Biochemist: This site on a HEPN domain-containing protein from Verrucomicrobiota mixes leucines, isoleucines and alanines with lysines and glutamates. How does a small helical binder cover the greasy parts while accommodating the charges? Here is the pair.

Target: MFFAASDMEGIQTLAAKQMSYWMCQSKLAEALEKILKAELIRLGWLLEKTHDLQRLGGELQARGSDLAATVRPLCNALAEVYFSHRYPGFDLEEENWPELDGWVAQIAVLLTTVQGRLPPVVSE

Starting binder, 77 residues: QSEKERRRYSLEELRRIAASAFLRLAQALLSGDSGRSNAELDDLVDELEDSFEELREEYEEEEEEEERERERRRRRR

Predicted structure:
């Protein structure tokens, strides 16, 4: 019995696609983390080395940031990305590229917003 | 104003530098631009976070030491 090469290609293509999706999620989670830390520092937060997006989102809300309404759903959506990324197939959920594209758009807006809130760094 | 600014960074300056570096890294991650080494930005951010943590701990130790000195003076009085 001979399995067609297309069956193996299909399996490898699906695995590669899932890795690409998870890599995008991981980069979004990291970008969101850094944006949150920058805004929190602007608001007087003493920096903590953490990747806990839900904690960072909570700290942002506790300080009364107007960004909290946008940030909290993103934090919830991306909170477990670091764990899921380590074990392919452990948290094998359906890919949702429209949802990911929405996250990209929202996080890009957050970046621009926080960039505009920081005073420029004066160069000598 | 007595600023012997012998230290390279105040806590406020470190906050600004770190926040700027965080946003530069976030920008690089979102743009996918590999022309700016993400690894170099990661290292810079990590070094800034370590420096900030050390300064924060130093500040907290000074506060605790001042509290102990105030208590010692009260104890003798």
């Amino acid at each position: 019995m001979f399995f067609a090469a297309s069956d193996m290609e299909g399996i490898q293509t699906l695995a590669a696609k899932q890795m690409s999706y998870w890599m995008c999620q991981s980069k979004l989670a990291e970008a969101l983390e850094k944006i949150l830390k920058a805004e929190l520092i602007r608001l007087g937060w003493l920096l903590e080395k953490t990747h806990d997006l839900q904690r960072l989102g909570g700290e942002l809300q506790a300080r009364g940031s107007d960004l909290a309404a946008t940030v909290r759903p993103l934090c919830n959506a991306l909170a477990e990305v670091y764990f899921s990324h380590r074990y392919p197939g452990f948290d094998l959920e359906e890919e949702n590229w429209p949802e990911l594209d929405g996250w990209v758009a929202q996080i890009a807006v957050l970046l621009t917003t926080v960039q505009g809130r920081l005073p420029p760094v004066v160069s000598e | 104003q007595s600023e012997k600014e012998r230290r390279r960074y105040s806590l406020e300056e470190l906050r600004r530098i770190a926040a700027s570096a965080f946003l530069r890294l976030a920008q690089a991650l979102l743009s996918g631009d590999s022309g700016r080494s993400n690894a170099e930005l990661d290292d810079l951010v990590d070094e800034l976070e370590d420096s900030f943590e050390e300064l924060r701990e130093e500040y907290e130790e000074e506060e605790e030491e001042e509290e102990r000195e105030r208590e010692r003076r009260r104890r003798r009085r």

Structural biologist: The binder's second helix lies against two helical stretches of the target, and its third helix reaches a neighbouring target loop. Every structure and binding outcome here is computed, with nothing measured. Each variant edits the baseline, meaning the best binder so far.

Biochemist: What does R15→K do?

Structural biologist: Predicted binding is much weaker. In the baseline, R15 on the second helix rests against target I41, but the variant has no reliable placement. Lysine keeps the charge, so arginine's reach or its flat guanidinium group may be what matters.

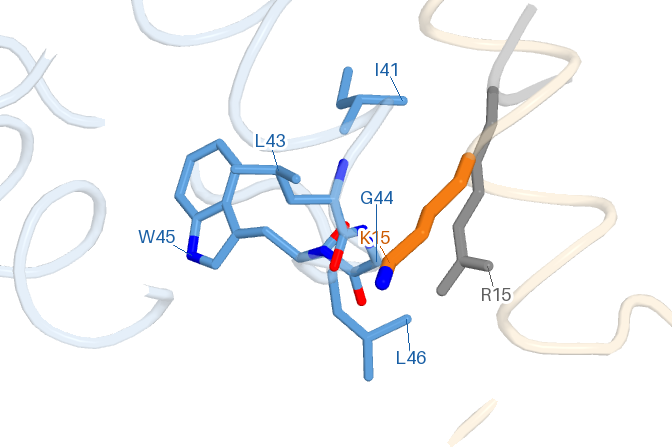
R15→K overlaid on the baseline pose near target I41, G44 and L46, with the old side chain gray, the new one orange and target residues blue. Each close-up shows one of several predicted models, with close polar atoms joined by dashes; some don't hold up in repeat predictions, and the text doesn't count them.

Biochemist: And the charge reversal E49→K?

Structural biologist: It is predicted to diminish binding sharply. From the third helix, E49 forms a salt bridge with target K37 and touches target L47 and K49. The variant finds no dependable pose, plausibly because it sets a positive charge beside two target lysines.

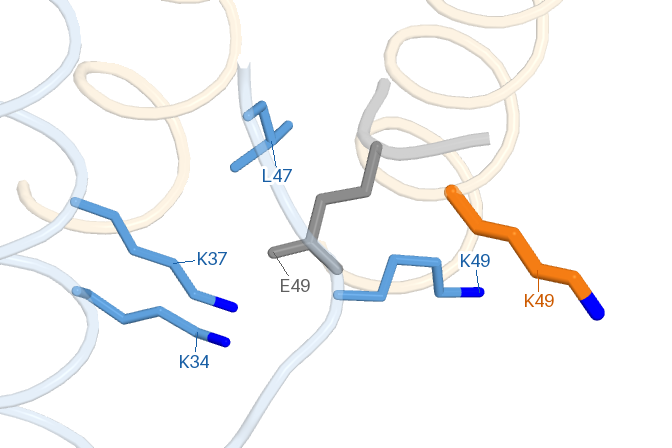
E49→K overlaid on the baseline pose, with target K34, K37, L47 and K49.

Biochemist: How about a larger ring, F22→W?

Structural biologist: Predicted binding is far weaker. F22, midway along the second helix, sits among target K34, K37, A38, I41 and L47. With tryptophan the placement becomes uncertain, so I infer that the indole is too bulky for this space.

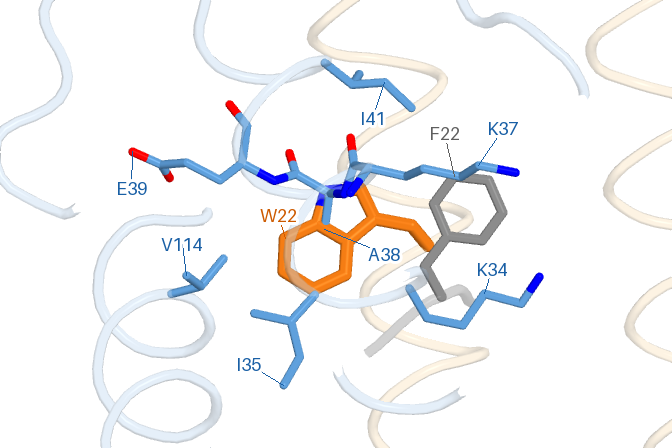
F22→W overlaid on the baseline pose, with target K34, K37, A38 and I41.

Biochemist: What happens with R56→F?

Structural biologist: Predicted binding is about the same. R56, on the third helix, only grazes target L46 and L47, whereas phenylalanine settles against both. Meanwhile binder F22 loses contact with target A38, which may offset the gain. The edit is not kept.

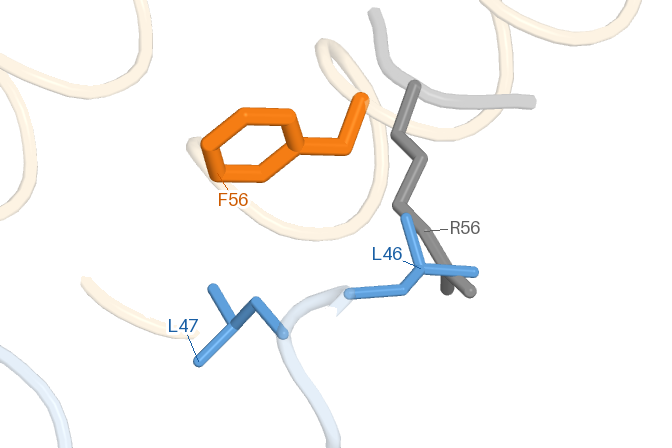
R56→F beside target L46 and L47, with the old binder overlaid on the new pose.

Biochemist: Take R15→M + F22→L + Q27→E + L29→I together.

Structural biologist: The set is predicted to diminish binding greatly. All four lie on the second helix, where R15 meets target I41, F22 the patch around target A38, Q27 target L111, and L29 target K27, E30 and A31. No trustworthy pose remains. Losing R15 is a suspect, given the lysine result, but the edits cannot be separated.

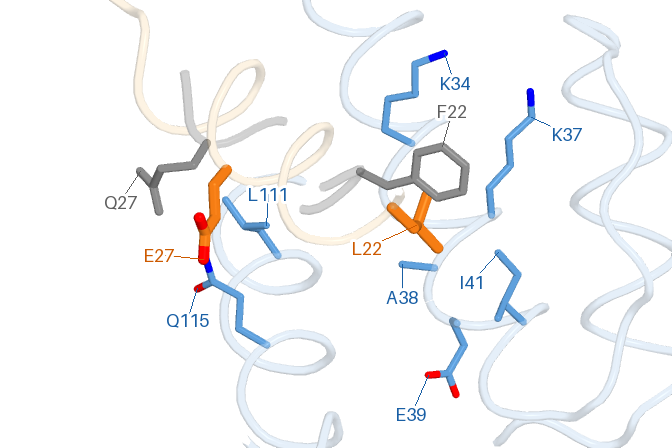
F22→L and Q27→E overlaid on the baseline pose, with target K34, A38, I41 and L111.

Biochemist: What about trimming a side chain with L11→V?

Structural biologist: That leaves predicted binding essentially unchanged. L11, early in the second helix, just brushes target L46, and valine makes no lasting contact. So marginal a touch seems to count for little, and the baseline stays.

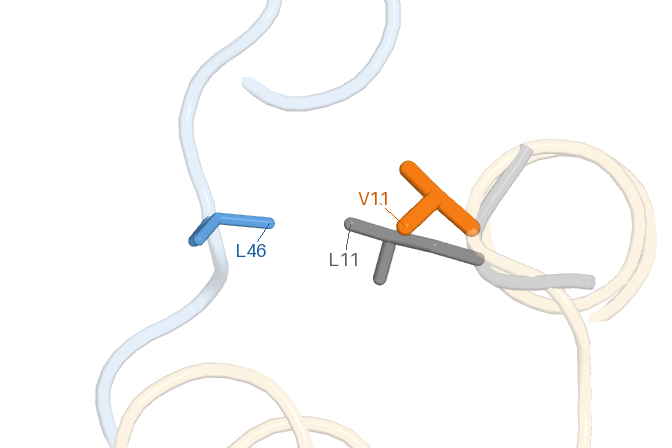
L11→V near target L46.

Biochemist: And the same swap further along, L29→V?

Structural biologist: Predicted binding holds level. Valine reaches the same target residues as leucine, K27, E30 and A31, so a shorter hydrophobic group appears sufficient. Elsewhere, binder L11 gains contact with target L46, binder F22 loses target A38, and binder E49 moves clear of target E33. L29 is retained.

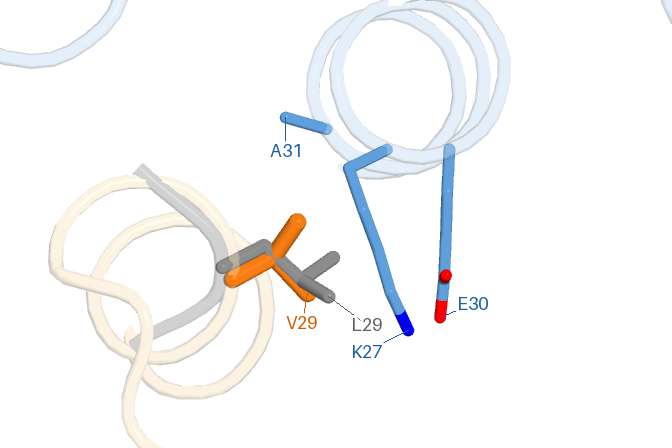
L29→V with target K27, E30 and A31.

Biochemist: How does R15→E + F22→E + L25→A + E49→K fare?

Structural biologist: Predicted binding is much weaker. The set changes the side chains meeting target I41, shortens L25 where it lies on target K34, and removes the salt bridge to target K37. The variant cannot be placed with confidence. E49→K is already damaging alone, so this says little about the other three.

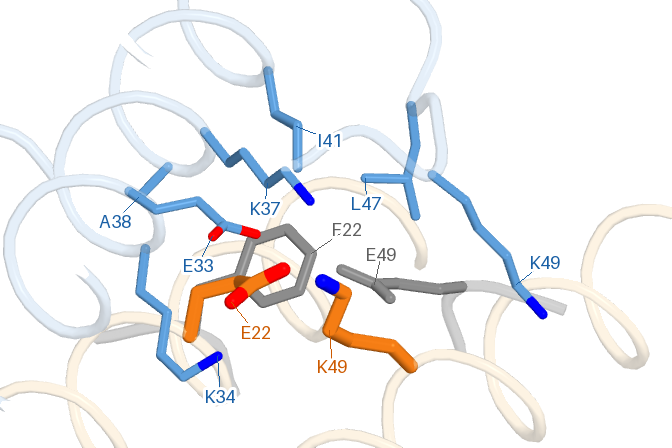
F22→E and E49→K with target E33, K34, K37, I41 and K49.

Biochemist: What comes of A19→G?

Structural biologist: It is predicted to diminish binding severely. The methyl group of A19, on the second helix, touches target A38 and L118, and without it no convincing pose emerges. Glycine removes that packing and tends to loosen helices, and either effect could be responsible.

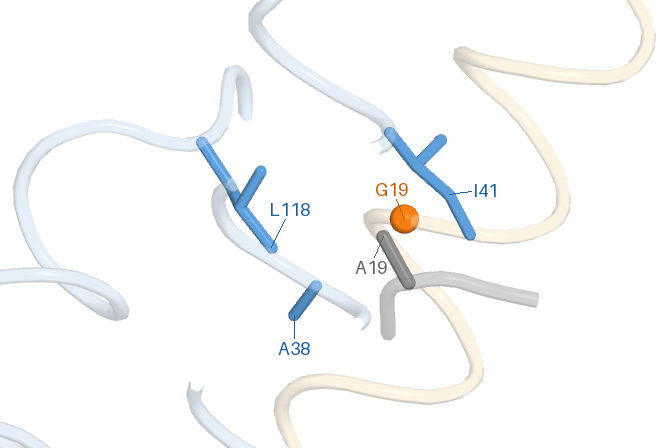
A19→G overlaid on the baseline pose, with target A38, I41 and L118.

Biochemist: And F22→L by itself?

Structural biologist: Predicted binding is stronger, and this becomes the baseline. Leucine keeps target K34, K37 and A38 while giving up I41 and L47. Two like-charge encounters also disappear: binder D42 with target E30, and binder E49 with target E33. Perhaps the smaller side chain lets the helices seat more comfortably, which would fit the tryptophan result. It also shows that an edit from an unfavorable combination can help alone.

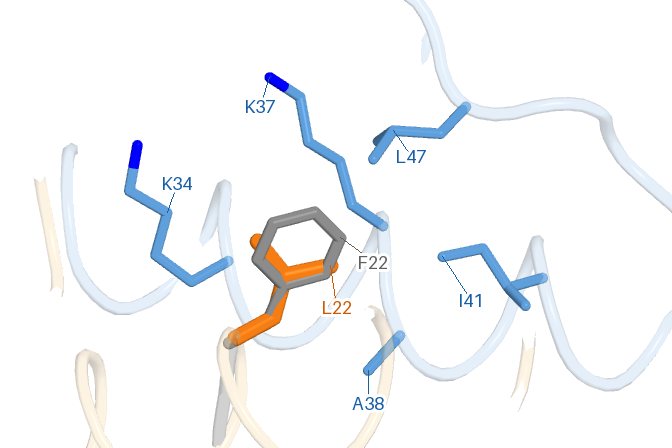
F22→L with target K34, K37, A38, I41 and L47.

Biochemist: On that baseline, what does A19→I do?

Structural biologist: It is predicted to boost binding, so it is carried forward. Like alanine, isoleucine touches target A38, but it also extends to I41 and R42. Binder E49 picks up target E48, while binder L23 loses target I35. Together with glycine, this suggests that position 19 has room that hydrophobic bulk can usefully fill.

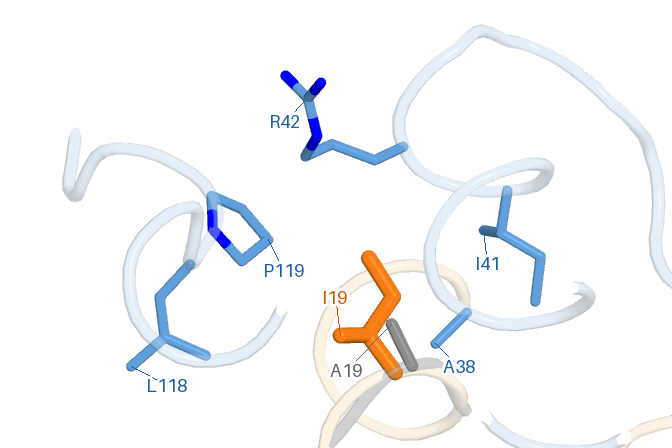
A19→I with target A38, I41, R42 and L118.

Biochemist: What about E5→M + E12→P + Q27→A + Y59→I?

Structural biologist: Predicted binding is stronger, and all four join the baseline. Positions 5 and 12, on the first and second helices, make no persistent target contact before or after. A27 only skims target L111, where glutamine lay against it, and I59 on the third helix newly grazes target L46. Binder R15 shifts its hydrogen bond from the backbone of target I41 to that of G44. These small changes do not clearly explain the gain, and no single edit can take the credit.

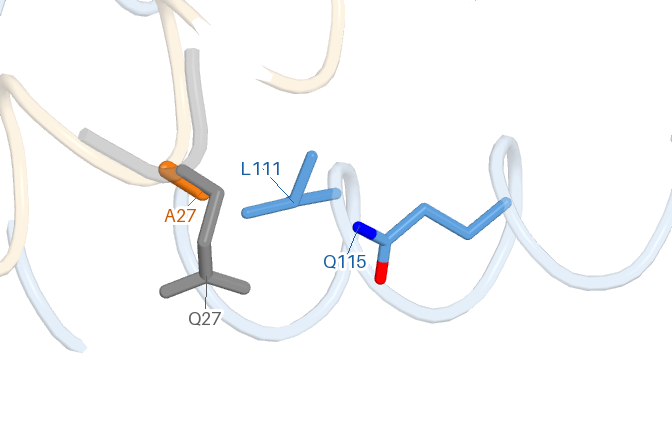
Q27→A with target L111 and Q115.

Biochemist: And Q1→S + A21→V + A27→S + R36→A?

Structural biologist: There is no appreciable change in predicted binding. Binder positions 1, 21 and 36 have no stable contact with the target in either form, and serine at 27 brushes target L111 much as alanine does. The interface seems largely indifferent, and none of the edits is adopted.

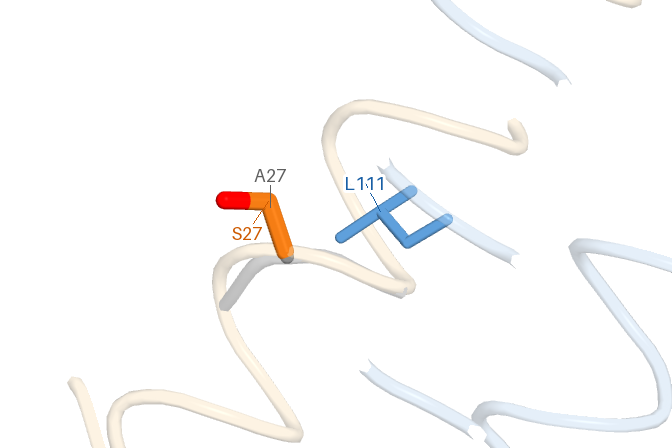
A27→S beside target L111.

Biochemist: What does removing a charge with E71→A do?

Structural biologist: Predicted binding stays about where it is. Position 71 is far along the third helix, where neither side chain engages the target. Binder L23 loses contact with target L118, apparently at little cost. The baseline keeps E71.

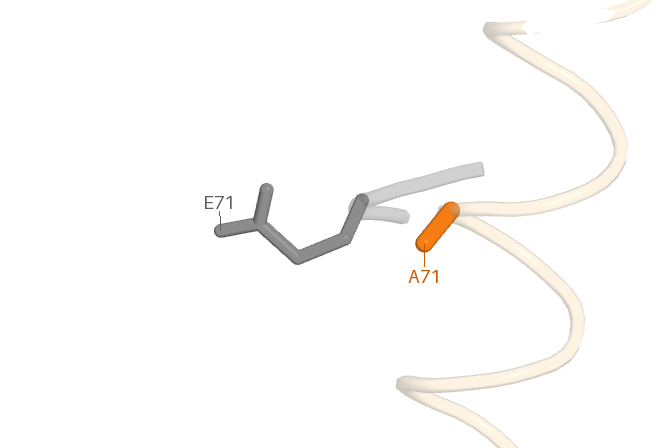
E71→A, with no target residue close enough to be drawn.

Biochemist: And the same substitution at E40→A?

Structural biologist: This one is predicted to diminish binding heavily, and the binder shifts its pose. Neither glutamate nor alanine at this third-helix position holds a target contact, so the contacts do not explain it. E40 might support the binder's own shape or charge balance, but that is conjecture.

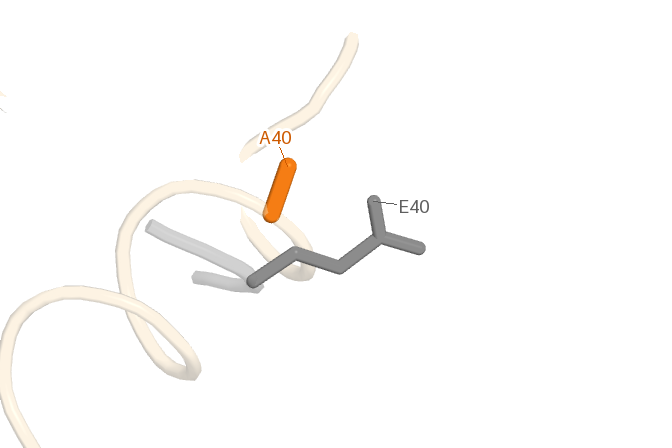
E40→A with the old binder overlaid on the new pose and no target residue close enough to be drawn.

Biochemist: What of R15→L + L22→Y + L48→E + R56→E?

Structural biologist: Predicted binding is far weaker. In this baseline, R15 hydrogen-bonds to the backbone of target G44, and R56 to that of target L46 and L47. Neither replacement side chain can donate such bonds. Tyrosine puts a ring back beside target K34, K37 and A38, and E48 brings a charge where leucine grazed target L47. No credible pose results, and any of these edits could contribute.

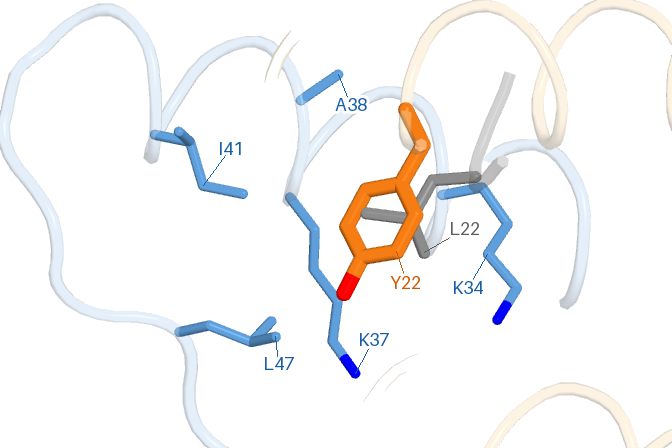
L22→Y with target K34, K37, A38, I41 and L47.

Biochemist: Which design comes out best overall?

Structural biologist: The one carrying E5→M + E12→P + A19→I + F22→L + Q27→A + Y59→I. Its predicted binding is much stronger than that of the starting binder, and its interface is modelled with confidence.

Final binder: QSEKMRRRYSLPELRRIAISALLRLAAALLSGDSGRSNAELDDLVDELEDSFEELREEIEEEEEEEERERERRRRRR

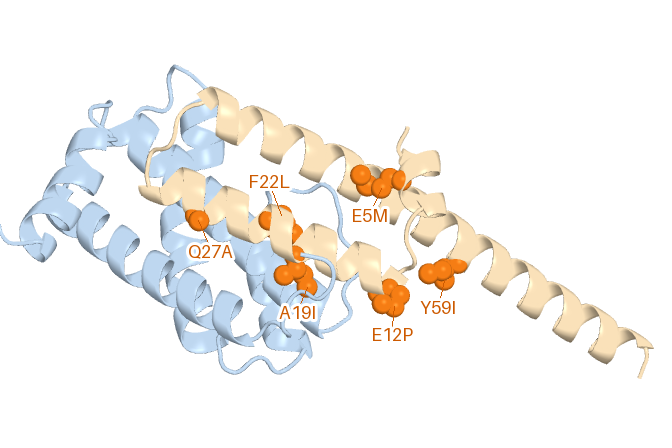
The whole final complex, with the target pale blue, the binder pale orange and side chains that differ from the start as orange spheres.

Biochemist: So what does this target want from a binder?

Structural biologist: The predictions favor a well-fitted hydrophobic face on the second helix. Isoleucine at 19 covers target A38, I41, R42 and L118, and leucine at 22 lies against target K34, K37 and A38. Binder L23, L25, A26, L29 and L30 extend that face toward target A31, I35 and L111, although only 29 is edited alone, and it tolerates valine.

Around this core, the predictions favor arginine at 15, bonding to the target backbone, and glutamate at 49, pairing with target K37. The modelled interface also has binder D50 pairing with target K49, and binder F52 and R56 against target L46 and L47, though phenylalanine at 56 is neutral in the starting design. The predictions argue against glycine at 19, tryptophan at 22, and lysine at 15 or 49. They also favor keeping binder E40, even though it has no steady contact with the target.